# Reviewing mutations in an antibody Fv against a DUF2249 protein

The surface covered by this antibody Fv ran along a strand near the target's N-terminus, through the following loop and onto a helix, and took in parts of neighbouring strands. It was largely acidic, with leucines and a few basic residues among the carboxylates. The target was a DUF2249 domain-containing protein from unclassified Gammaproteobacteria, and the sequence may represent one domain of it.

Target sequence: MRAKEITLDACDLEPPEPYELATAALKNLQPGEYVRLLIPRQPRILYPWLAEHSFMATTRRINDELFEIFIWAGHDTDTGSEINHMLK

Starting Fv: VH: QVQLVQSGAEVKKPGSSVKVSCKASGGSFRLSGISWVRQAPGQGLEWMGGIVVIFGRTNYAQKFQGRVTITADESTSTAYMELSSLRSEDTAVYYCARGGESENPLLIGSLGVLEIWGQGTTVTVSS VL: QSALTQPASVSASPGQSITISCTGTSSDIGNGYLVSWYQQHPGKAPKLLIFDVSRRPSGVSHRFSGSKSGNTASLTISGLQAEDEADYYCSSRARNGELVFGTGTKVTVL

Co-folded model of the target and the binder:
């Protein structure tokens, strides 16, 4: 019913640490789960990796130093729909 | 299930240093963020800094920069906070606390969302 | 790095609802979703009640709810009970990367 959030707080981390933790979490992602990544700047190397591994992402800019990135498996359409609804 | 147990109370003289330990049991210490928060008598909570254990990454409040050192030892699942050049206004209860989602396990330790707290360590600085 | 402003005290009778305000700036409360609330009984460590503005950890009563508007966050306690008598602190991540606590509010149950 409700997708399970895995929250990664990378606001105190430096590149490439946020990328390392995000990719590790996503490799073990289960149906009905999604990652919410909190990060002080957009992780340029993460987005190509997501596309290559069939993950979907929606980035919300909170301010100049805080981004919120929601990441889910592309084939998990129920989770994707829930995230898109939550962000409206 | 996850617990943080701190070292005992300390009485210190001005100008000395104190090192407080925070031993974790249960959960994943390696993936946690450990913050240190103090509370002077009758006063509010004050964040001092923290460490993301897996990376050894520290962040310190500007007020304490240069006086505080936060470390972690994965082999003993213990974090430490050392405060130097003690003054009487450093008299407080010192807490360690870790990030955690109510749906354990904790994947990445937040330094800002403090779900699990140690019992506190009273440090008294007097002549 | 100024503390977030809270009322010093709030009181109400059992069963009533109270709201505790937490006012900061665009650099902290107004900066995003990183707002939390803690309950502290005398002589005890704080307990997390609310994180990410409005989310409750497992095991926290639905009587506690959080919200935010502009630079002010709010904690509402509905159905006030004797055990709710405690000190309450908000916290926020500031733009400089520091965690900032509020000044604290003593809740008295009459």
């Amino acid at each position: 019913m409700r997708a399970k959030e895995i929250t990664l707080d990378a606001c105190d981390l430096e590149p490439p640490e946020p990328y390392e933790l995000a990719t590790a979490a996503l490799k073990n992602l289960q149906p009905g789960e999604y990652v919410r990544l909190l990060i002080p700047r957009q992780p340029r190397i993460l987005y190509p990796w997501l596309a290559e591994h069939s993950f979907m992402a929606t980035t919300r800019r909170i301010n100049d130093e805080l981004f919120e990135i929601f990441i889910w498996a592309g084939h998990d359409t129920d989770t994707g729909s829930e995230i898109n609804h939550m962000l409206k | 299930q996850v617990q943080l147990v701190q070292s005992g109370a300390e009485v210190k003289k001005p100008g000395s240093s104190v090192k407080v330990s925070c031993k974790a049991s249960g959960g994943s210490f390696r993936l946690s963020g450990i913050s240190w928060v103090r509370q002077a008598p009758g006063q509010g909570l004050e964040w001092m800094g923290g460490i993301v254990v897996i990376f050894g990454r520290t962040n310190y409040a500007q007020k304490f920069q240069g006086r505080v050192t936060i470390t972690a030892d994965e082999s003993t699942s213990t974090a430490y906070m050392e405060l130097s050049s003690l003054r009487s206004e450093d008299t407080a209860v010192y807490y360690c606390a870790r990030g955690g989602e109510s749906e354990n396990p904790l994947l990445i330790g937040s330094l800002g969302v403090l779900e699990i707290w140690g019992q506190g360590t009273t440090v008294t600085v007097s002549s | 790095q100024s503390a977030l402003t809270q009322p010093a005290s709030v009181s109400a009778s059992p069963g009533q609802s109270i709201t505790i305000s937490c006012t900061g700036t665009s650099s902290d409360i107004g900066n995003g979703y990183l707002v939390s609330w803690y309950q502290q009984h005398p002589g005890k460590a704080p307990k997390l009640l609310i994180f990410d503005v409005s989310r409750r950890p497992s095991g926290v009563s639905h009587r506690f709810s959080g919200s935010k508007s502009g630079n002010t966050a709010s904690l509402t306690i509905s159905g006030l009970q004797a055990e709710d008598e405690a000190d309450y602190y908000c916290s926020s991540r500031a733009r400089n990367g520091e965690l900032v606590f509020g000044t604290g509010t003593k809740v008295t149950v009459l």

All structures and outcomes here were computed predictions, and none was measured. Binder residues carry H: or L: for the heavy or light chain, while unprefixed residues belong to the target. Numbering is sequential along each chain and follows no antibody scheme. Each design made one mutation in the template, meaning the best design so far, and was compared with it.

## Design 1: H:S110Y

H:Ser110 in CDR-H3 lay against the strand residue Asp9 and hydrogen-bonded to it. With tyrosine here, the design ranked far worse and was set aside. The model could not place the complex with confidence, so no new contacts could be read. A phenol ring may have been too bulky for the space serine occupied.

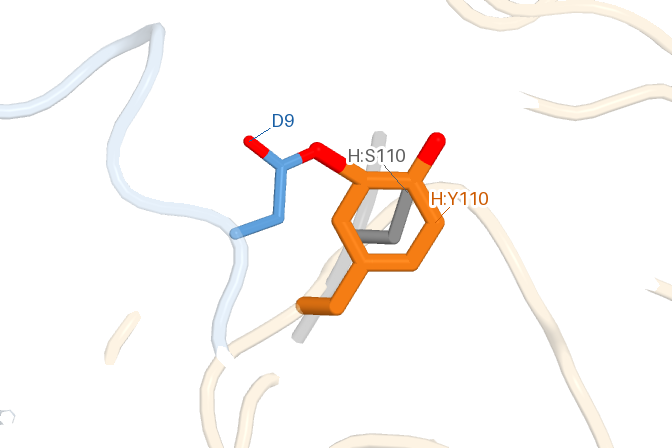
H:S110Y near Asp9, with the old side chain in gray, the new one in orange and target residues in blue. Throughout, dashed lines are the polar contacts of just the one model drawn; the description keeps to bonds found in a majority of the models.

## Design 2: H:L107F

H:Leu107, also in CDR-H3, had no consistent contact with the target. Changing it to phenylalanine improved the modelled interface, and this design became the template. The ring packed on Thr7, probably because its broad face could cover a part of the strand that leucine had left open.

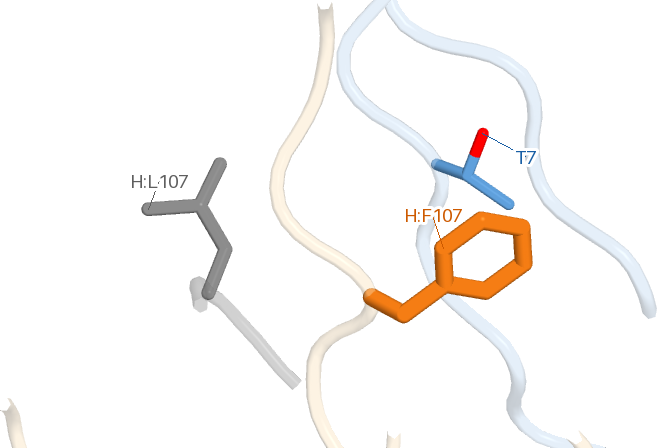
H:L107F beside Thr7, with the old binder laid onto the new pose.

## Design 3: H:R57L

In CDR-H2, H:Arg57 rested on Leu13 and Glu14 and formed a salt bridge with Glu17 of the helix. Leucine made the Fv much less likely to bind, by the model, and was not kept. No reliable pose emerged. Arginine offers both a long aliphatic stem and a positive tip, and leucine presumably lacked the reach and charge for this acidic patch.

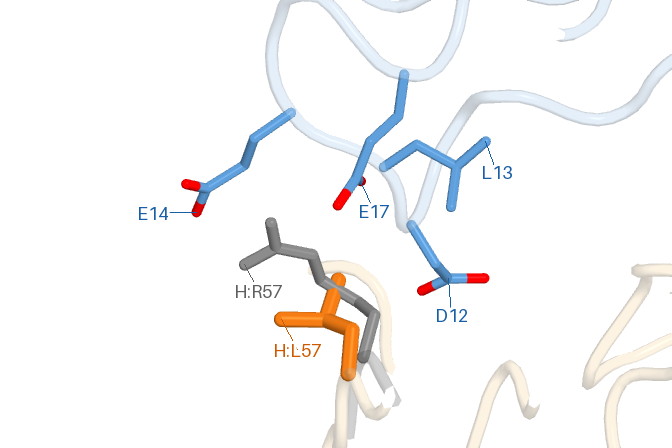
H:R57L laid onto the earlier pose, with Asp12, Leu13, Glu14 and Glu17.

## Design 4: L:D52Q

L:Asp52 in CDR-L2 formed a salt bridge with the strand residue Arg36. The glutamine design ranked worse, leaving the template unchanged. L:Gln52 only grazed Leu38, which was probably poor compensation for losing the charge pair.

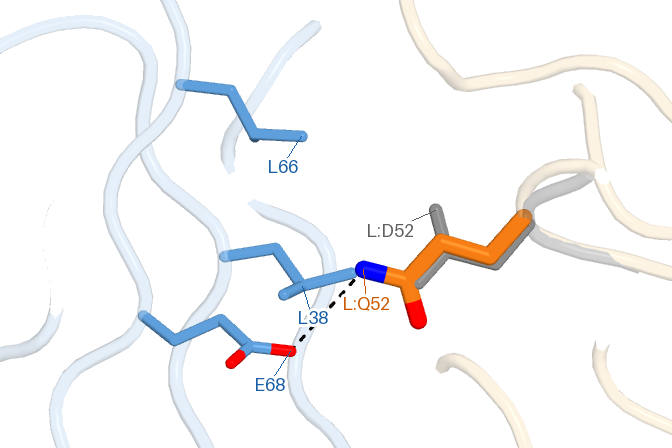
L:D52Q with Leu38, Leu66 and Glu68, the old binder laid onto the new pose.

## Design 5: L:R93N

From CDR-L3, L:Arg93 made salt bridges with Asp9 and Asp12 and packed on Cys11. Asparagine was predicted to destabilize the complex and was dropped. It made no lasting target contact, and Asp12 also lost its hydrogen bond with H:Asn59 and its packing with H:Leu111. The arginine may therefore have helped position this loop for the heavy chain as well.

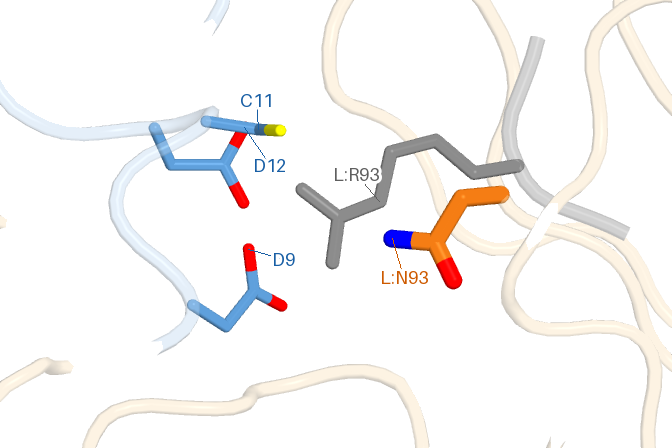
L:R93N with Asp9, Cys11 and Asp12.

## Design 6: H:L106K

H:Leu106 in CDR-H3 was hydrogen-bonded to Thr7, backbone to backbone. Lysine here was predicted to be highly advantageous, and the design became the template, retaining H:Phe107. The backbone pairing now extended to Glu5, and H:Ile108 gained packing on Ile6, although L:Asp52 came close to the like charge of Glu5.

The gain may have come from the loop lying more fully along the target strand. A positive charge could also suit this acidic surface, but the lysine showed no salt bridge of its own.

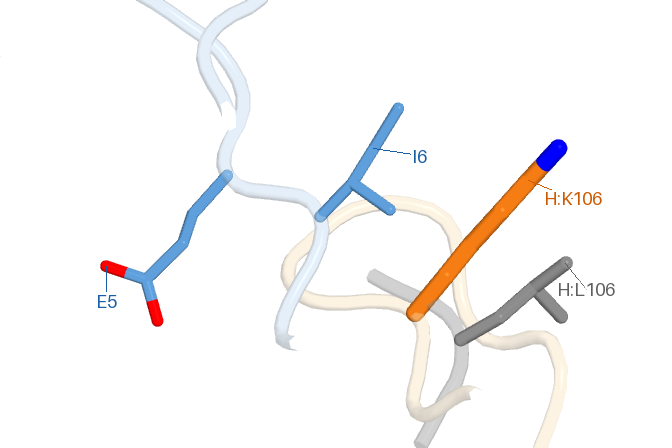
H:L106K with Glu5 and Ile6.

## Design 7: H:F107P

The next mutation put proline in place of H:Phe107, the ring that packed on Thr7. The modelled interface deteriorated sharply, so phenylalanine stayed. Proline scarcely reached Thr7 and H:Ile108 came off Leu21, while H:Asn104 gained packing on Lys4 and a hydrogen bond to the Ala3 backbone. Besides removing the aromatic surface, proline restricts the main chain, which probably suited a strand-pairing segment poorly.

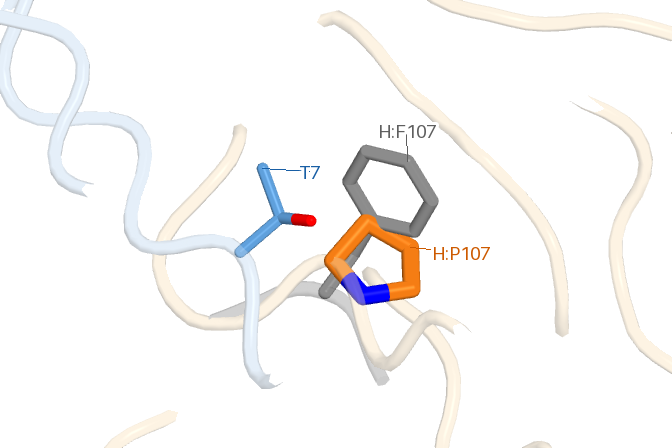
H:F107P beside Thr7.

## Design 8: H:L31I

H:Leu31 in CDR-H1 just brushed Leu21 of the helix. Isoleucine was predicted to be tolerated, ranking about level with the template, and was not adopted. It had no regular contact with the target, which suggested that the original touch had contributed little.

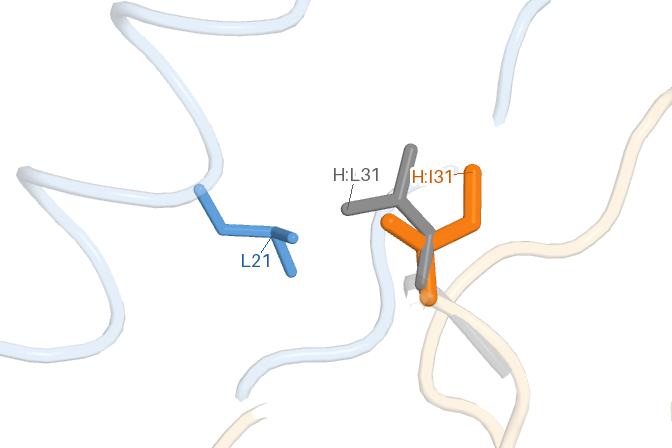
H:L31I near Leu21.

## Design 9: H:F55W

H:Phe55 in CDR-H2 packed against Leu13 and the helix residues Glu17, Glu20 and Leu21. Tryptophan ranked far worse and was discarded. It kept the packing on Leu13 and Glu17 and hydrogen-bonded to Glu20, and H:Arg57 gained a salt bridge with Glu14. However, both this position and H:Ile108 lost their packing on Leu21. The larger indole probably fitted the helix surface badly enough to outweigh the added polar contacts.

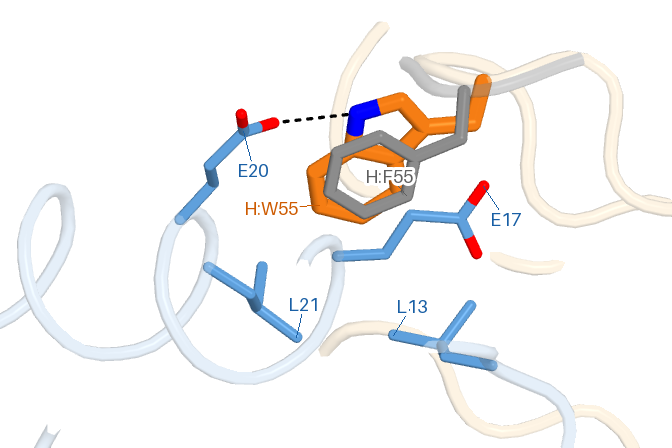
H:F55W with Leu13, Glu17, Glu20 and Leu21.

## Design 10: H:E103D

H:Glu103 in CDR-H3 formed a salt bridge with Lys4, near the start of the strand. Shortening it to aspartate left the ranking essentially unchanged, and the template kept glutamate. H:Asp103 preserved the bridge and also packed on Lys4. The long, flexible lysine could apparently meet either acid.

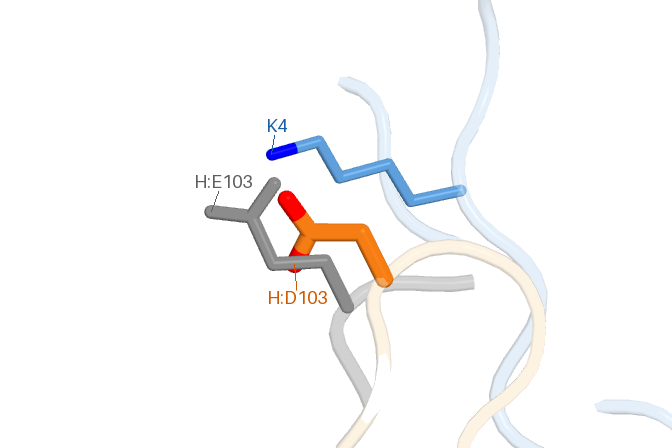
H:E103D with Lys4.

## Design 11: L:D52T

In this template, L:Asp52 paired with Arg36 while lying near the negative charge of Glu5. Threonine was predicted to be very damaging and was not carried forward. It made no persistent target contact, and H:Ile108 lost its packing on Ile6 and Leu21, though H:Arg57 picked up a salt bridge with Glu14. Any relief from repulsion by Glu5 seemed to matter less than the lost bridge to Arg36.

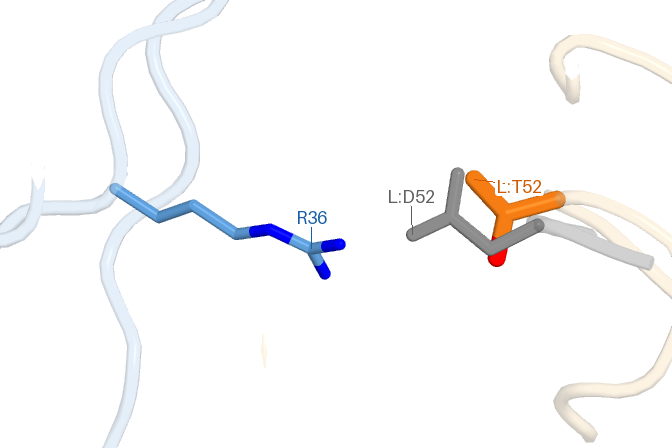
L:D52T near Arg36.

## Design 12: H:I108N

H:Ile108 in CDR-H3 packed on Ile6, Leu8 and Leu21, and its backbone hydrogen-bonded to those of Thr7 and Asp9. With asparagine, the Fv was far less likely to bind, by the model, so isoleucine was retained.

H:Asn108 kept only the Thr7 backbone bond and the packing on Leu8, and H:Lys106 lost its backbone bond to Glu5. New contacts from H:Arg57 to Glu14 and from L:Leu34 to Leu66 did not make up for this. A polar amide was probably ill suited to the hydrophobic patch, loosening the strand pairing around it.

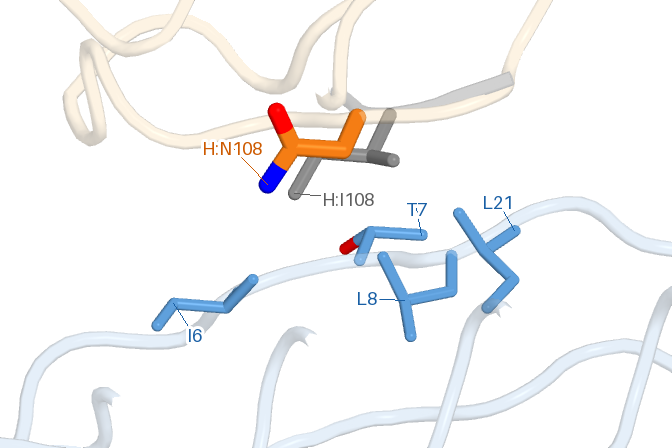
H:I108N with Ile6, Thr7, Leu8 and Leu21.

## Design 13: L:D52N

L:Asp52, still bridging to Arg36 and close to Glu5, was changed to asparagine, its neutral counterpart. This was predicted to destabilize the complex severely, and the template stood. L:Asn52 made only glancing contact with Arg36, while H:Arg57 again gained the bridge to Glu14. Because asparagine nearly matches aspartate in shape, the result pointed to charge as the feature that all the replacements here had lacked.

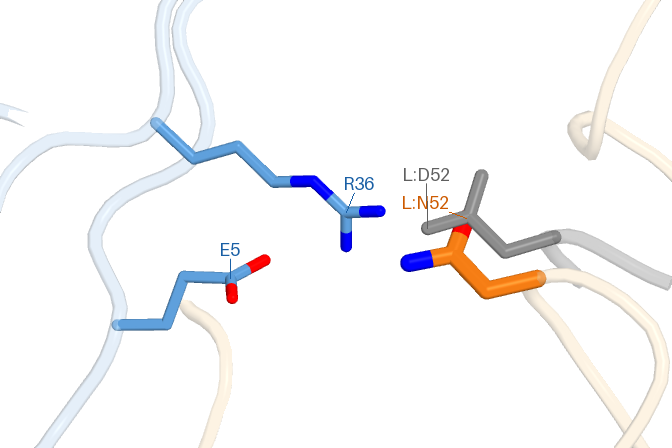
L:D52N with Glu5 and Arg36.

## Design 14: H:F55Y

Tyrosine added a hydroxyl to H:Phe55, whose ring lay on Leu13, Glu17, Glu20 and Leu21. The modelled interface improved greatly, and this design became the template, with H:Lys106 and H:Phe107 carried along.

H:Tyr55 hydrogen-bonded to Glu20 and packed on Glu17 and Leu21, though no longer on Leu13. Elsewhere, L:Tyr33 gained packing on Asn63 and L:Arg95 a salt bridge with Asp64, while H:Ile108 left Leu21 and H:Ser110 left Asp9. Tryptophan had also bonded to Glu20, so tyrosine's advantage probably lay in doing so while staying seated on Leu21. The new light-chain contacts may have helped too.

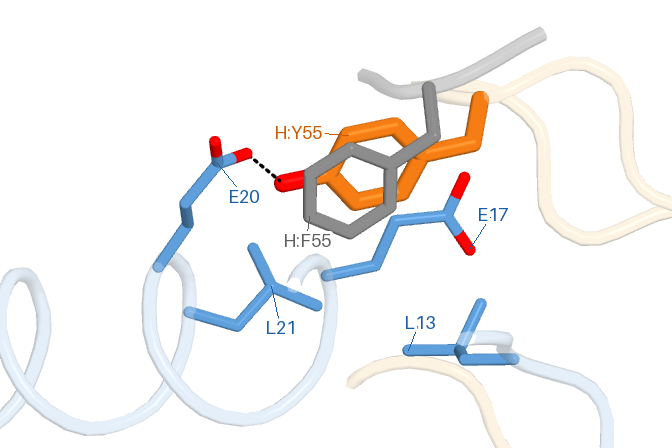
H:F55Y with Leu13, Glu17, Glu20 and Leu21.

## Design 15: L:L34D

L:Leu34 in CDR-L1 lightly touched the strand residues Arg36 and Leu38. The aspartate design ranked far worse and was not kept. L:Asp34 found no stable partner, even with Arg36 nearby. L:Tyr33 lost its packing on Asn63 and L:Arg95 its bridge to Asp64, although H:Ser110 regained Asp9. The leucine may have supported the light-chain loops in a way that a short, charged side chain could not.

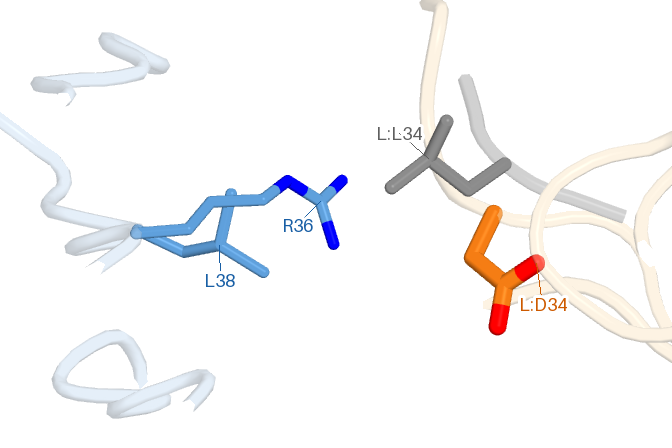
L:L34D near Arg36 and Leu38.

## Design 16: H:Y55E

H:Tyr55, which packed on Glu17 and Leu21 and hydrogen-bonded to Glu20, was replaced by glutamate. The model judged the change highly damaging, and tyrosine remained. The complex had no dependable pose. A likely reason was that the mutation removed the ring and put a negative charge beside the helix glutamates.

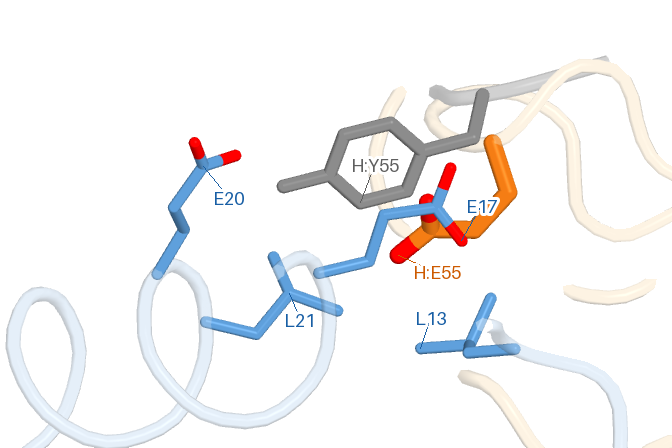
H:Y55E laid onto the earlier pose, with Leu13, Glu17, Glu20 and Leu21.

## Design 17: H:I54Y

H:Ile54 in CDR-H2 made marginal contact with Leu21. Tyrosine at this position ranked worse, so the template was unchanged. The new ring did not settle on the target. Its neighbour H:Tyr55 lost Leu21, gaining packing on Leu13 and a hydrogen bond to the Glu17 backbone, and H:Glu103 packed on Lys4. The extra bulk may have nudged H:Tyr55 out of its preferred seat.

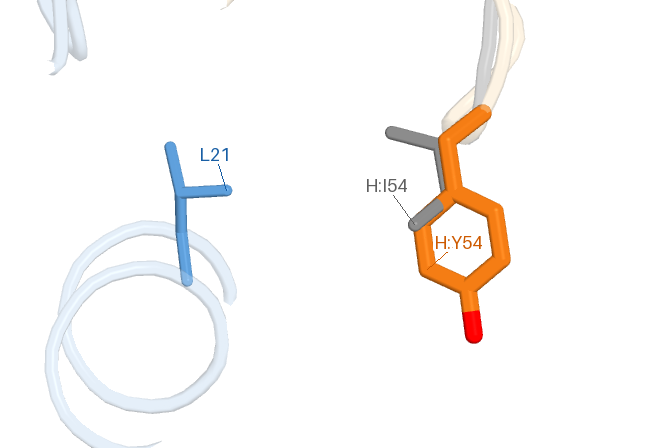
H:I54Y near Leu21.

## Design 18: L:L34A

L:Leu34, with its faint contacts to Arg36 and Leu38, was trimmed to alanine. The modelled interface deteriorated markedly, and leucine was retained. L:Ala34 had no sustained target contact. H:Tyr55 lost Leu21 and L:Arg95 lost Asp64, while L:Asn31 gained packing on Asn63. Since uncharged alanine fared poorly, as aspartate had, leucine's hydrophobic bulk seemed to matter. Its slight direct contacts did not explain the size of the effect.

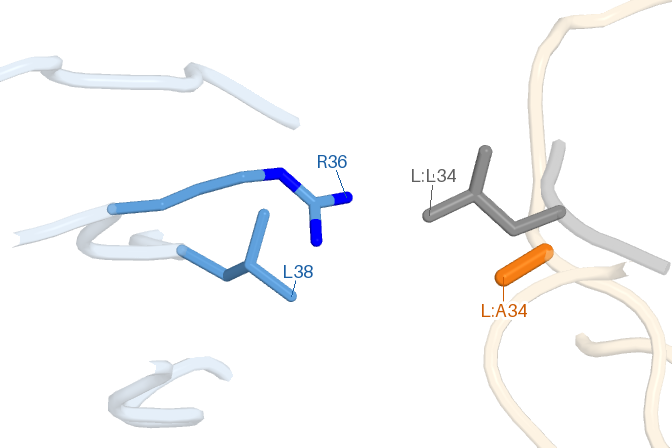
L:L34A near Arg36 and Leu38.

## The best design

Design 14 was the best overall. It combined H:F55Y, H:L106K and H:L107F with an unchanged light chain, ranked far better than the starting Fv, and had a confidently predicted interface.

Final Fv: VH: QVQLVQSGAEVKKPGSSVKVSCKASGGSFRLSGISWVRQAPGQGLEWMGGIVVIYGRTNYAQKFQGRVTITADESTSTAYMELSSLRSEDTAVYYCARGGESENPKFIGSLGVLEIWGQGTTVTVSS VL: QSALTQPASVSASPGQSITISCTGTSSDIGNGYLVSWYQQHPGKAPKLLIFDVSRRPSGVSHRFSGSKSGNTASLTISGLQAEDEADYYCSSRARNGELVFGTGTKVTVL

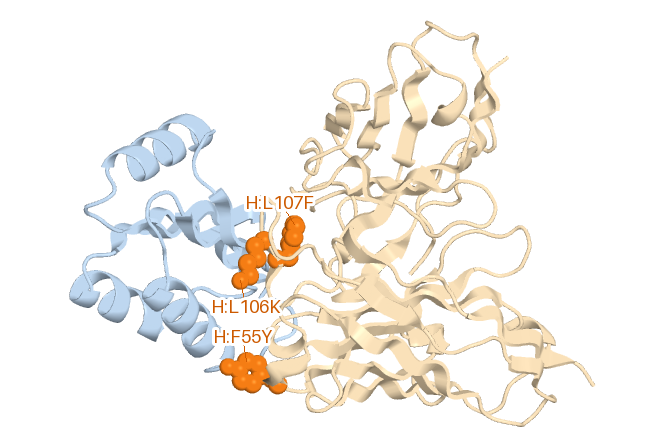
The whole final complex, with the target in pale blue, the binder in pale orange and the side chains that differ from the start as orange spheres.

## What this target wants from a binder

The predictions favored a CDR-H3 paired backbone to backbone with the target strand at Glu5, Thr7 and Asp9. Along it they preferred H:Lys106 to leucine, the ring of H:Phe107 on Thr7, and hydrophobic H:Ile108 on Ile6 and Leu8. On the helix they favored H:Tyr55, which covered Leu21 while hydrogen-bonding to Glu20.

They also favored complementary charges, with H:Arg57 at Glu17, L:Arg93 at Asp12 and L:Asp52 at Arg36. Either acid served at H:103, opposite Lys4, and H:31 accepted leucine or isoleucine. L:Arg55 at Glu5 and L:Arg95 at Asp64 and Glu65 completed the modelled charge pattern, but were never varied.

The predictions argued against neutral residues at H:57, L:52 and L:93, proline at H:107, a polar amide at H:108, tryptophan or glutamate at H:55, and tyrosine at H:54 or H:110. They also favored leaving L:Leu34 intact, because replacing it was predicted to be costly even though it hardly touched the target.